Interviewer: The target is a T9SS type A sorting domain-containing protein from Dinghuibacter.

Target sequence: MAPHRLYAQTSPLPNPDESEKVVKVYPVPAVTFVNFEFQKDYDKSNSLVIYNFIGKKVYETVSMPAKLTLNVSDYYRGLYIYQVRNKTGEIIDSGKFLVTK

Starting binder: SEEELVRAIAERMLAIIRKEIDEDEWDRLVDEQQEEQDEMEDEYEDMSDEEFIRIMLKGSREFYRKLWRMIEERRQ

This is the structural model for those sequences.
Amino acid sequence: MAPHRLYAQTSPLPNPDESEKVVKVYPVPAVTFVNFEFQKDYDKSNSLVIYNFIGKKVYETVSMPAKLTLNVSDYYRGLYIYQVRNKTGEIIDSGKFLVTK
Amino acid sequence: SEEELVRAIAERMLAIIRKEIDEDEWDRLVDEQQEEQDEMEDEYEDMSDEEFIRIMLKGSREFYRKLWRMIEERRQ
Repeated sequence: MAPHRLYAQTSPLPNPDESEKVVKVYPVPAVTFVNFEFQKDYDKSNSLVIYNFIGKKVYETVSMPAKLTLNVSDYYRGLYIYQVRNKTGEIIDSGKFLVTK
Repeated sequence: SEEELVRAIAERMLAIIRKEIDEDEWDRLVDEQQEEQDEMEDEYEDMSDEEFIRIMLKGSREFYRKLWRMIEERRQ
């Protein structure tokens, strides 16, 4: 399978790949906890990184469980970006979630 | 959508920044930006979540625009 390239575009991604989500993130918005639950193809070597809206890394693990529950009660309200990577460092899922109070 | 655009820009800009700015410098710049926004937080305390997020996203876009200019100047 040929690699995908998402580069050199200044426009939004108008049509994401169909059903490429590997993790379900809930609840959205999150108040106290947010869950990252693998839907398929779980591998214990997968990592998770979360950034806040400025780009500050607020969470990182190199071996996430099949269902990860994070306490976000101390997170500032706002948007957060998550990236799930495989053992070779390739992003296999990414997205956003909202923390509210 | 606006959230998809922000995500794509953040992912691309983070990759570029990590090549041009070491982690200690990045942490300092981000912490300084966070402190500036925290100083305004009392003013925003009663603001709705939607309005607060809009203002914070605007600040983040301006921060990344300034960083991009700094990186471009270093490349000369």

Every structure and every shift in binding here is a prediction, not a measurement.

What does E45Y+Y64F do to the binder?

Designer: It ranks lower. Helix 2 trades an acid for an aromatic ring, and helix 3 loses a hydroxyl. Neither version is placed reliably on the target, so contacts cannot explain the result. The starting sequence remains the working design.

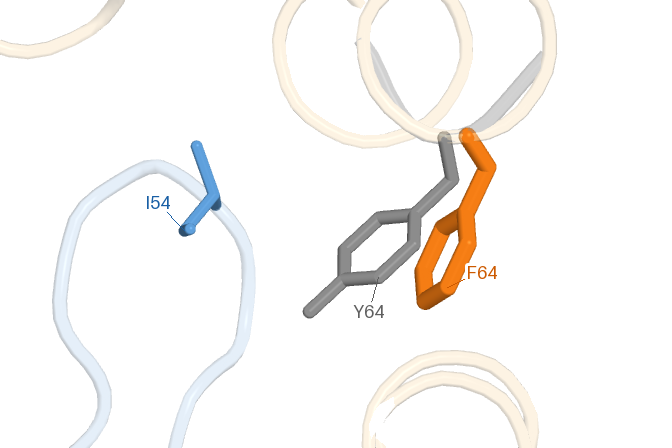
Y64F near target I54, with the old side chain gray, the new one orange and the target blue. The close-ups each come from a single predicted structure, whose polar contacts are dashed; some don't hold up in repeat predictions, and the text doesn't count them.

Interviewer: What about M56Q, in helix 3?

Designer: It is predicted to bind better and is kept. The binder now has a definite placement, with its Q56 lying against target F53 and hydrogen-bonding to the backbone of target R77 and L79. An amide can both donate and accept hydrogen bonds, which probably suits this stretch of backbone better than methionine does.

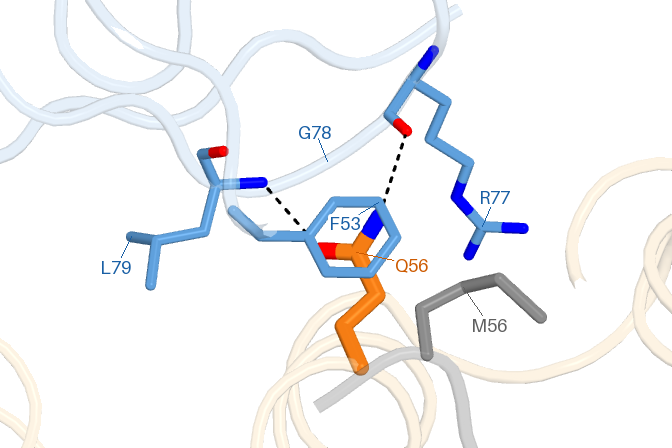
M56Q with target F53, R77, G78 and L79.

Interviewer: How does V30L+D49L fare?

Designer: It is a far poorer predicted binder and is dropped. Binder V30 rests on target I54 and K56, while binder D49 forms a salt bridge with target R77, touches L98 and hydrogen-bonds to T100. With leucines there, no dependable placement remains. Losing the acid is a plausible cause, though this round cannot separate the changes.

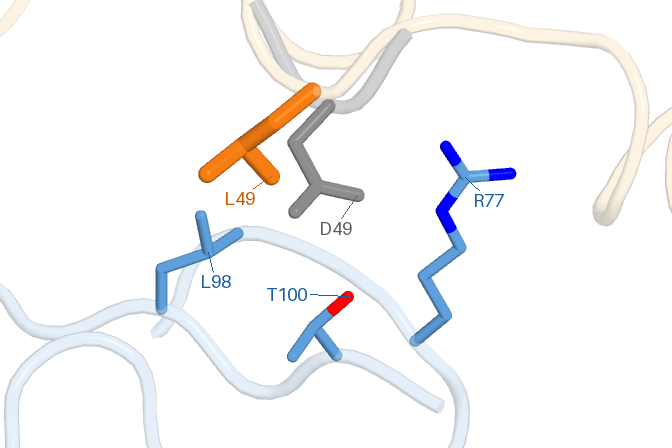
D49L with target R77, L98 and T100.

Interviewer: And E3W+V30W+D31E+Y64M?

Designer: That ranks far lower, with no trustworthy binding arrangement. In the working design, binder E3 and D31 pair with target K96 and K56 respectively, and binder Y64 hydrogen-bonds to the backbone of target I54. The changes remove or lengthen those polar groups and put a bulky ring in place of V30. Any of them could be responsible.

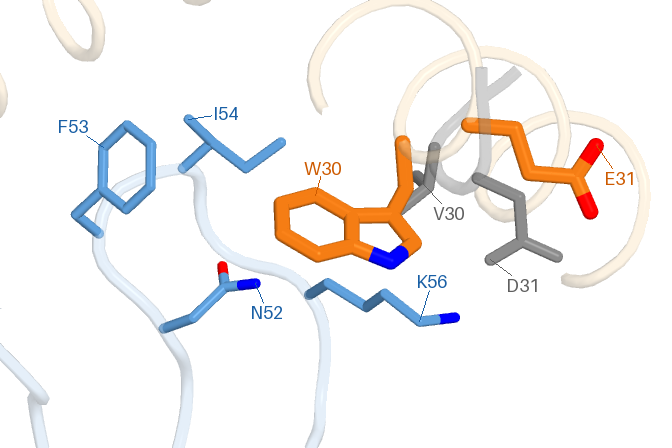
V30W+D31E with target N52, F53, I54 and K56.

Interviewer: What happens with D49L alone?

Designer: It is predicted to weaken binding greatly, and the placement again becomes uncertain. Leucine resembles aspartate in shape but can neither pair with target R77 nor hydrogen-bond to T100, so those polar links appear to anchor helix 3. This change could account for the V30L+D49L result, leaving the effect of V30L unknown.

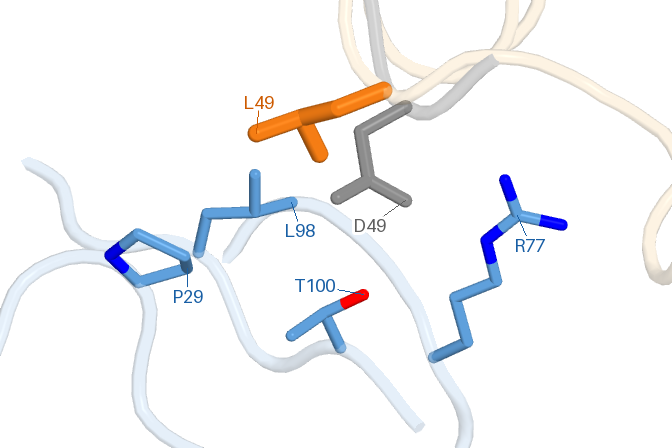
D49L with target P29, R77, L98 and T100.

Interviewer: What comes of E41Q+F52L?

Designer: It is expected to be a much stronger binder and becomes the working design. Binder E41 only grazes target Y76, whereas neutral Q41 settles against it. Binder L52 keeps the phenylalanine's contact with target R77 but not G78. Binder Q34 and Q37 also reach target K56 and I54 respectively. Helix 2 seems to sit more closely, though neither change can take sole credit.

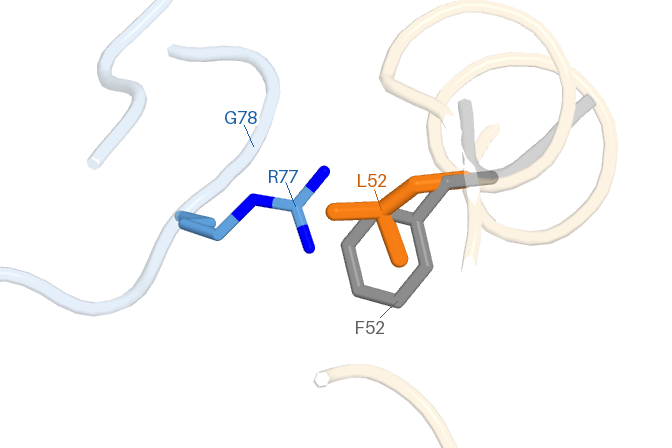
F52L with target R77 and G78.

Interviewer: How about L52K+S60M?

Designer: It is predicted to bind far worse, with no clear placement, and is discarded. Lysine brings a positive charge to where binder L52 leans on the positive target R77. Methionine removes the small hydroxyl side chain of binder S60, which hydrogen-bonds to the backbone of target F53. Repulsion, crowding or the lost bond might each contribute.

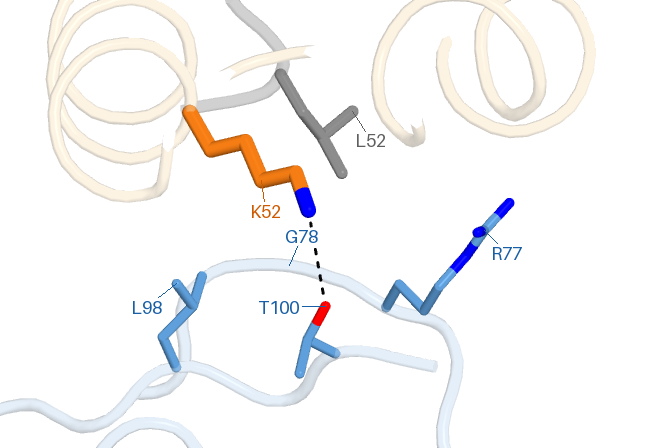
L52K with target R77, G78, L98 and T100.

Interviewer: And Q33W+Q34F, in helix 2?

Designer: The pair ranks lower. Binder position 33 stays on target I54. Binder F34 touches target N52, F53, I54 and Y76, but lacks the glutamine's hydrogen bond to N52 and its contact with K56. Binder Q37 also leaves target F53 and I54. The added rings apparently do not make up for what they displace.

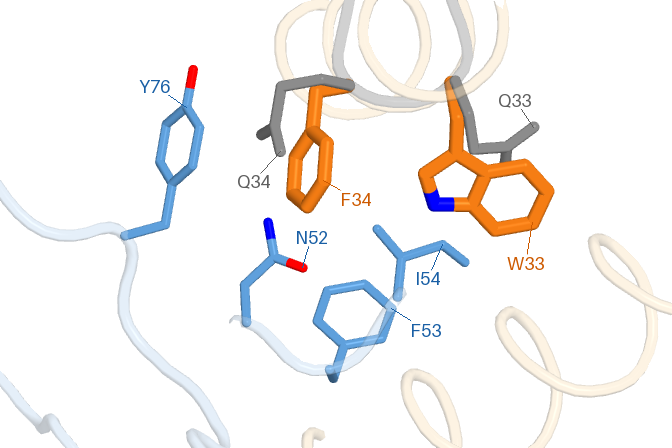
Q33W+Q34F with target N52, F53, I54 and Y76.

Interviewer: What does A10T+E36K+Y44Q+G59I do?

Designer: It is predicted to strengthen binding, and all four carry forward. Binder I59 puts a hydrophobic side chain on target F53, where glycine makes no lasting contact. In helix 1, binder E2, L5 and I9 pick up target L79, F53 and I81 respectively, and T10 now brushes the target. Binder position 36 stays clear, while Q44 only skims target R77, losing the backbone hydrogen bond of Y44. Better hydrophobic coverage may explain the gain.

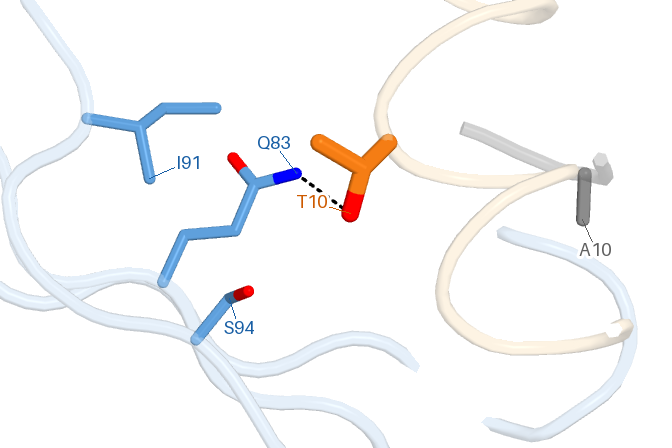
A10T with target Q83, I91 and S94.

Interviewer: What about E4D+L5R, in helix 1?

Designer: That gives a better predicted binder, the new working design. Binder D4 forms a salt bridge with target K96, where E4 has no stable contact. Binder R5 gives up the leucine's contacts with target F53 and I81. Meanwhile, binder E3 takes over target L79 and K96 from E2, and binder V6 reaches L79. This suggests that helix 1 presents a somewhat different face.

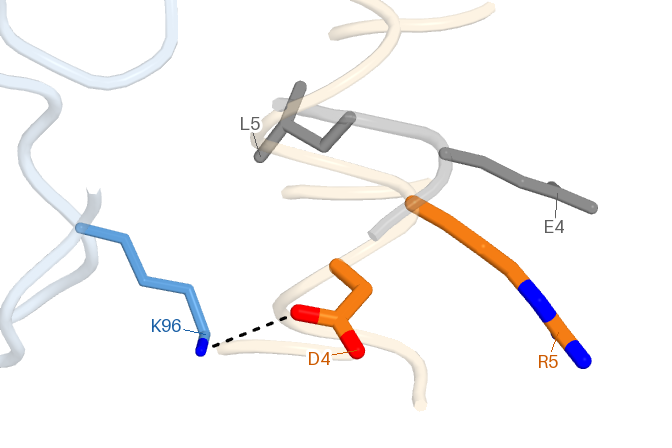
E4D+L5R with target K96.

Interviewer: How does V6I+R7Y+T10F+S48E turn out?

Designer: It is expected to be a weaker binder and is set aside. Binder Y7 and E48 keep their predecessors' contacts, but I6 loses target F53. Binder F10 reaches target Y51 and G55, giving up the threonine's packing and backbone hydrogen bond at F53. A looser hold on that target residue is a possible explanation.

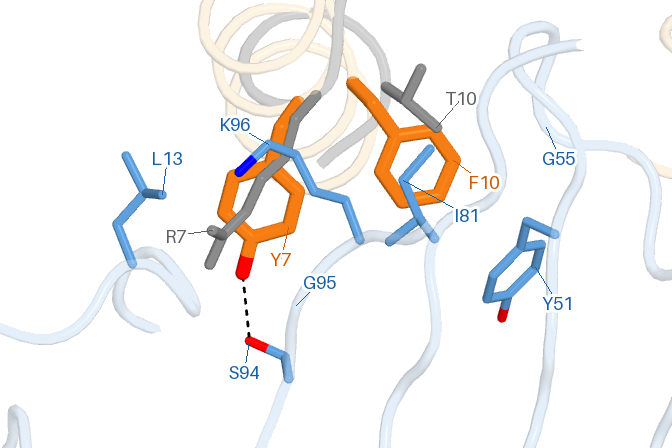
R7Y+T10F with target Y51, G55, I81, S94, G95 and K96.

Interviewer: And E3A+Q44L?

Designer: It ranks about the same, so the working design stands. Binder A3 still touches target L79 and K96, and binder L44 retains the backbone hydrogen bond to target R77. Neither interaction seems to need the original side chain.

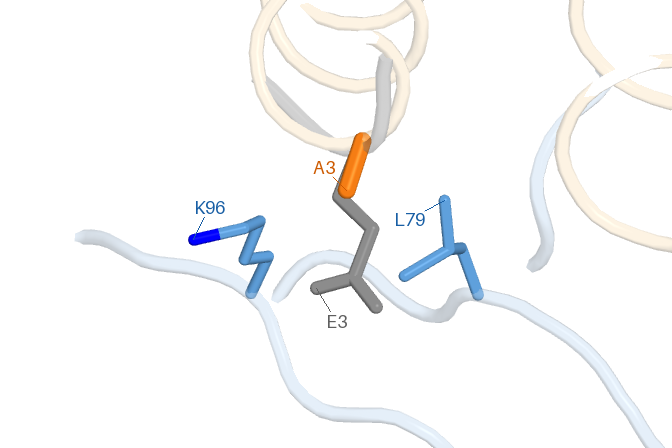
E3A with target L79 and K96.

Interviewer: What is the result of L52W+Q56V?

Designer: It is predicted to bind worse and is not kept. Binder W52 stays against target R77 and adds a hydrogen bond to its backbone. Binder V56 still touches target F53, but has no amide for the backbone of R77 and L79. That loss is a likely cause, consistent with M56Q, although the tryptophan may also matter.

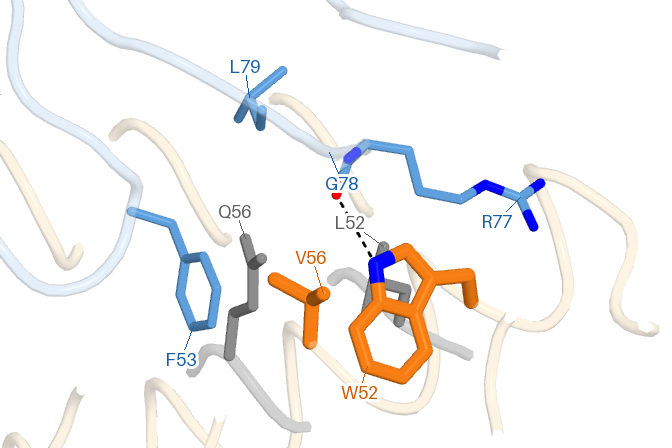
L52W+Q56V with target F53, R77, G78 and L79.

Interviewer: How about M13I+Q37V?

Designer: It is a poorer predicted binder. Binder M13 reaches target I54, and the shorter isoleucine does not do so consistently. Binder position 37 touches target F53 either way. The lost reach may matter, as may putting beta-branched side chains into helices, which generally accommodate them less well.

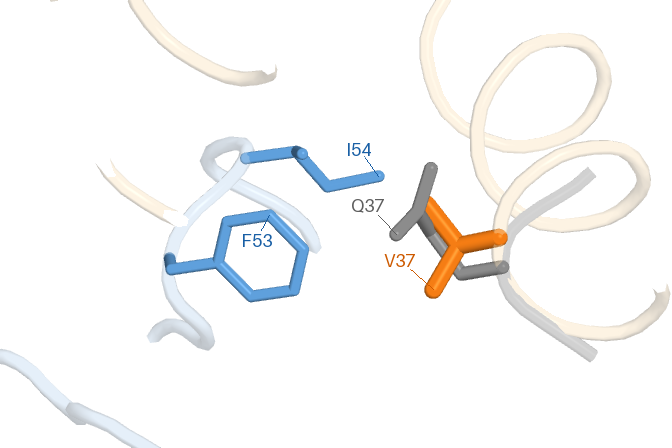
Q37V with target F53 and I54.

Interviewer: What does R7V+E45R do?

Designer: Predicted binding is essentially unchanged, and the pair is not adopted. Binder V7 keeps target I81 and K96 while losing G95 and the hydrogen bond to S94. Binder position 45 keeps its backbone bond to target R77 despite the reversed charge. Those side chains look replaceable, though a new contact between binder I53 and target L79 could offset a loss.

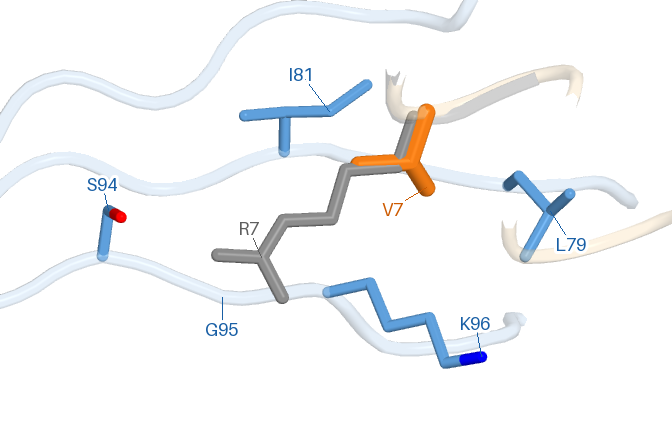
R7V with target L79, I81, S94, G95 and K96.

Interviewer: And Q33G+Q34H?

Designer: It ranks far lower. Binder G33 retains little of the glutamine's contact with target I54. Binder H34 touches target K56 and Y76, but loses I54 and the hydrogen bond to N52. The binder shifts, gaining polar contacts elsewhere while helix 1 loses packing on target L79 and I81. The glutamines probably help hold it in register, and glycine may also loosen helix 2.

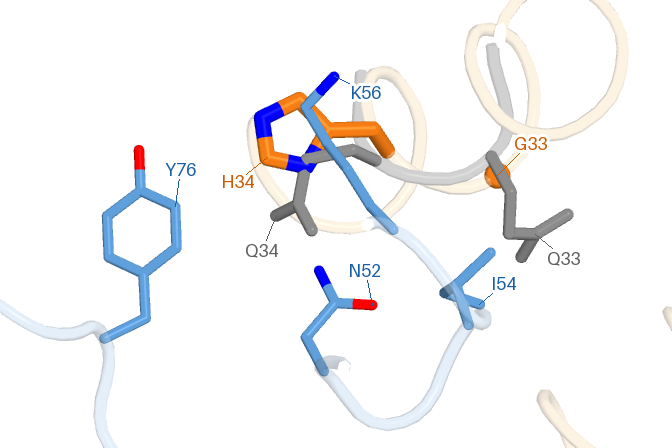
Q33G+Q34H with target N52, I54, K56 and Y76.

Interviewer: Which design ranks highest overall?

Designer: The one carrying E4D+L5R+A10T+E36K+E41Q+Y44Q+F52L+M56Q+G59I. It is predicted to bind far better than the start, with a confidently modelled interface.

Its sequence: SEEDRVRAITERMLAIIRKEIDEDEWDRLVDEQQEKQDEMQDEQEDMSDEELIRIQLKISREFYRKLWRMIEERRQ

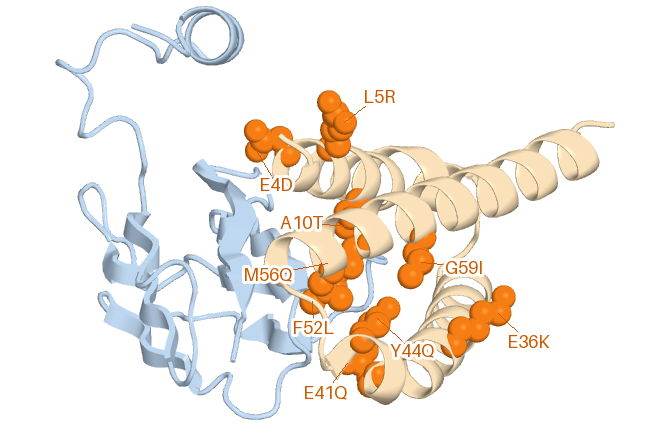
The final complex, with the target pale blue, the binder pale orange and side chains that differ from the start as orange spheres.

Interviewer: What does this target want from a binder?

Designer: The predictions favor polar anchors around a covered hydrophobic patch. The clearest evidence, from single changes, is in helix 3: aspartate at binder position 49 for target R77 and T100, and glutamine at 56 for the backbone of target R77 and L79.

The patch is the target's F53 and I54 loop. Binder V6, T10, Q37 and I59 surround F53, while binder M13, Q33, Q34 and F63 cover I54. Grouped changes, which are less conclusive, favor a small hydroxyl side chain at 10, a long flexible one at 13 and glutamines at 33 and 34. Around the edge, the modelled interface has binder acids D4 and D31 facing target K96 and K56, binder Q41 on target Y76, and binder L52 on target R77.

Binder positions 3, 7, 44 and 45 appear to have some latitude. The predictions argue against swapping the polar anchors for hydrophobic residues and, more tentatively, against lysine at 52 and bulky rings at 10, 33 or 34.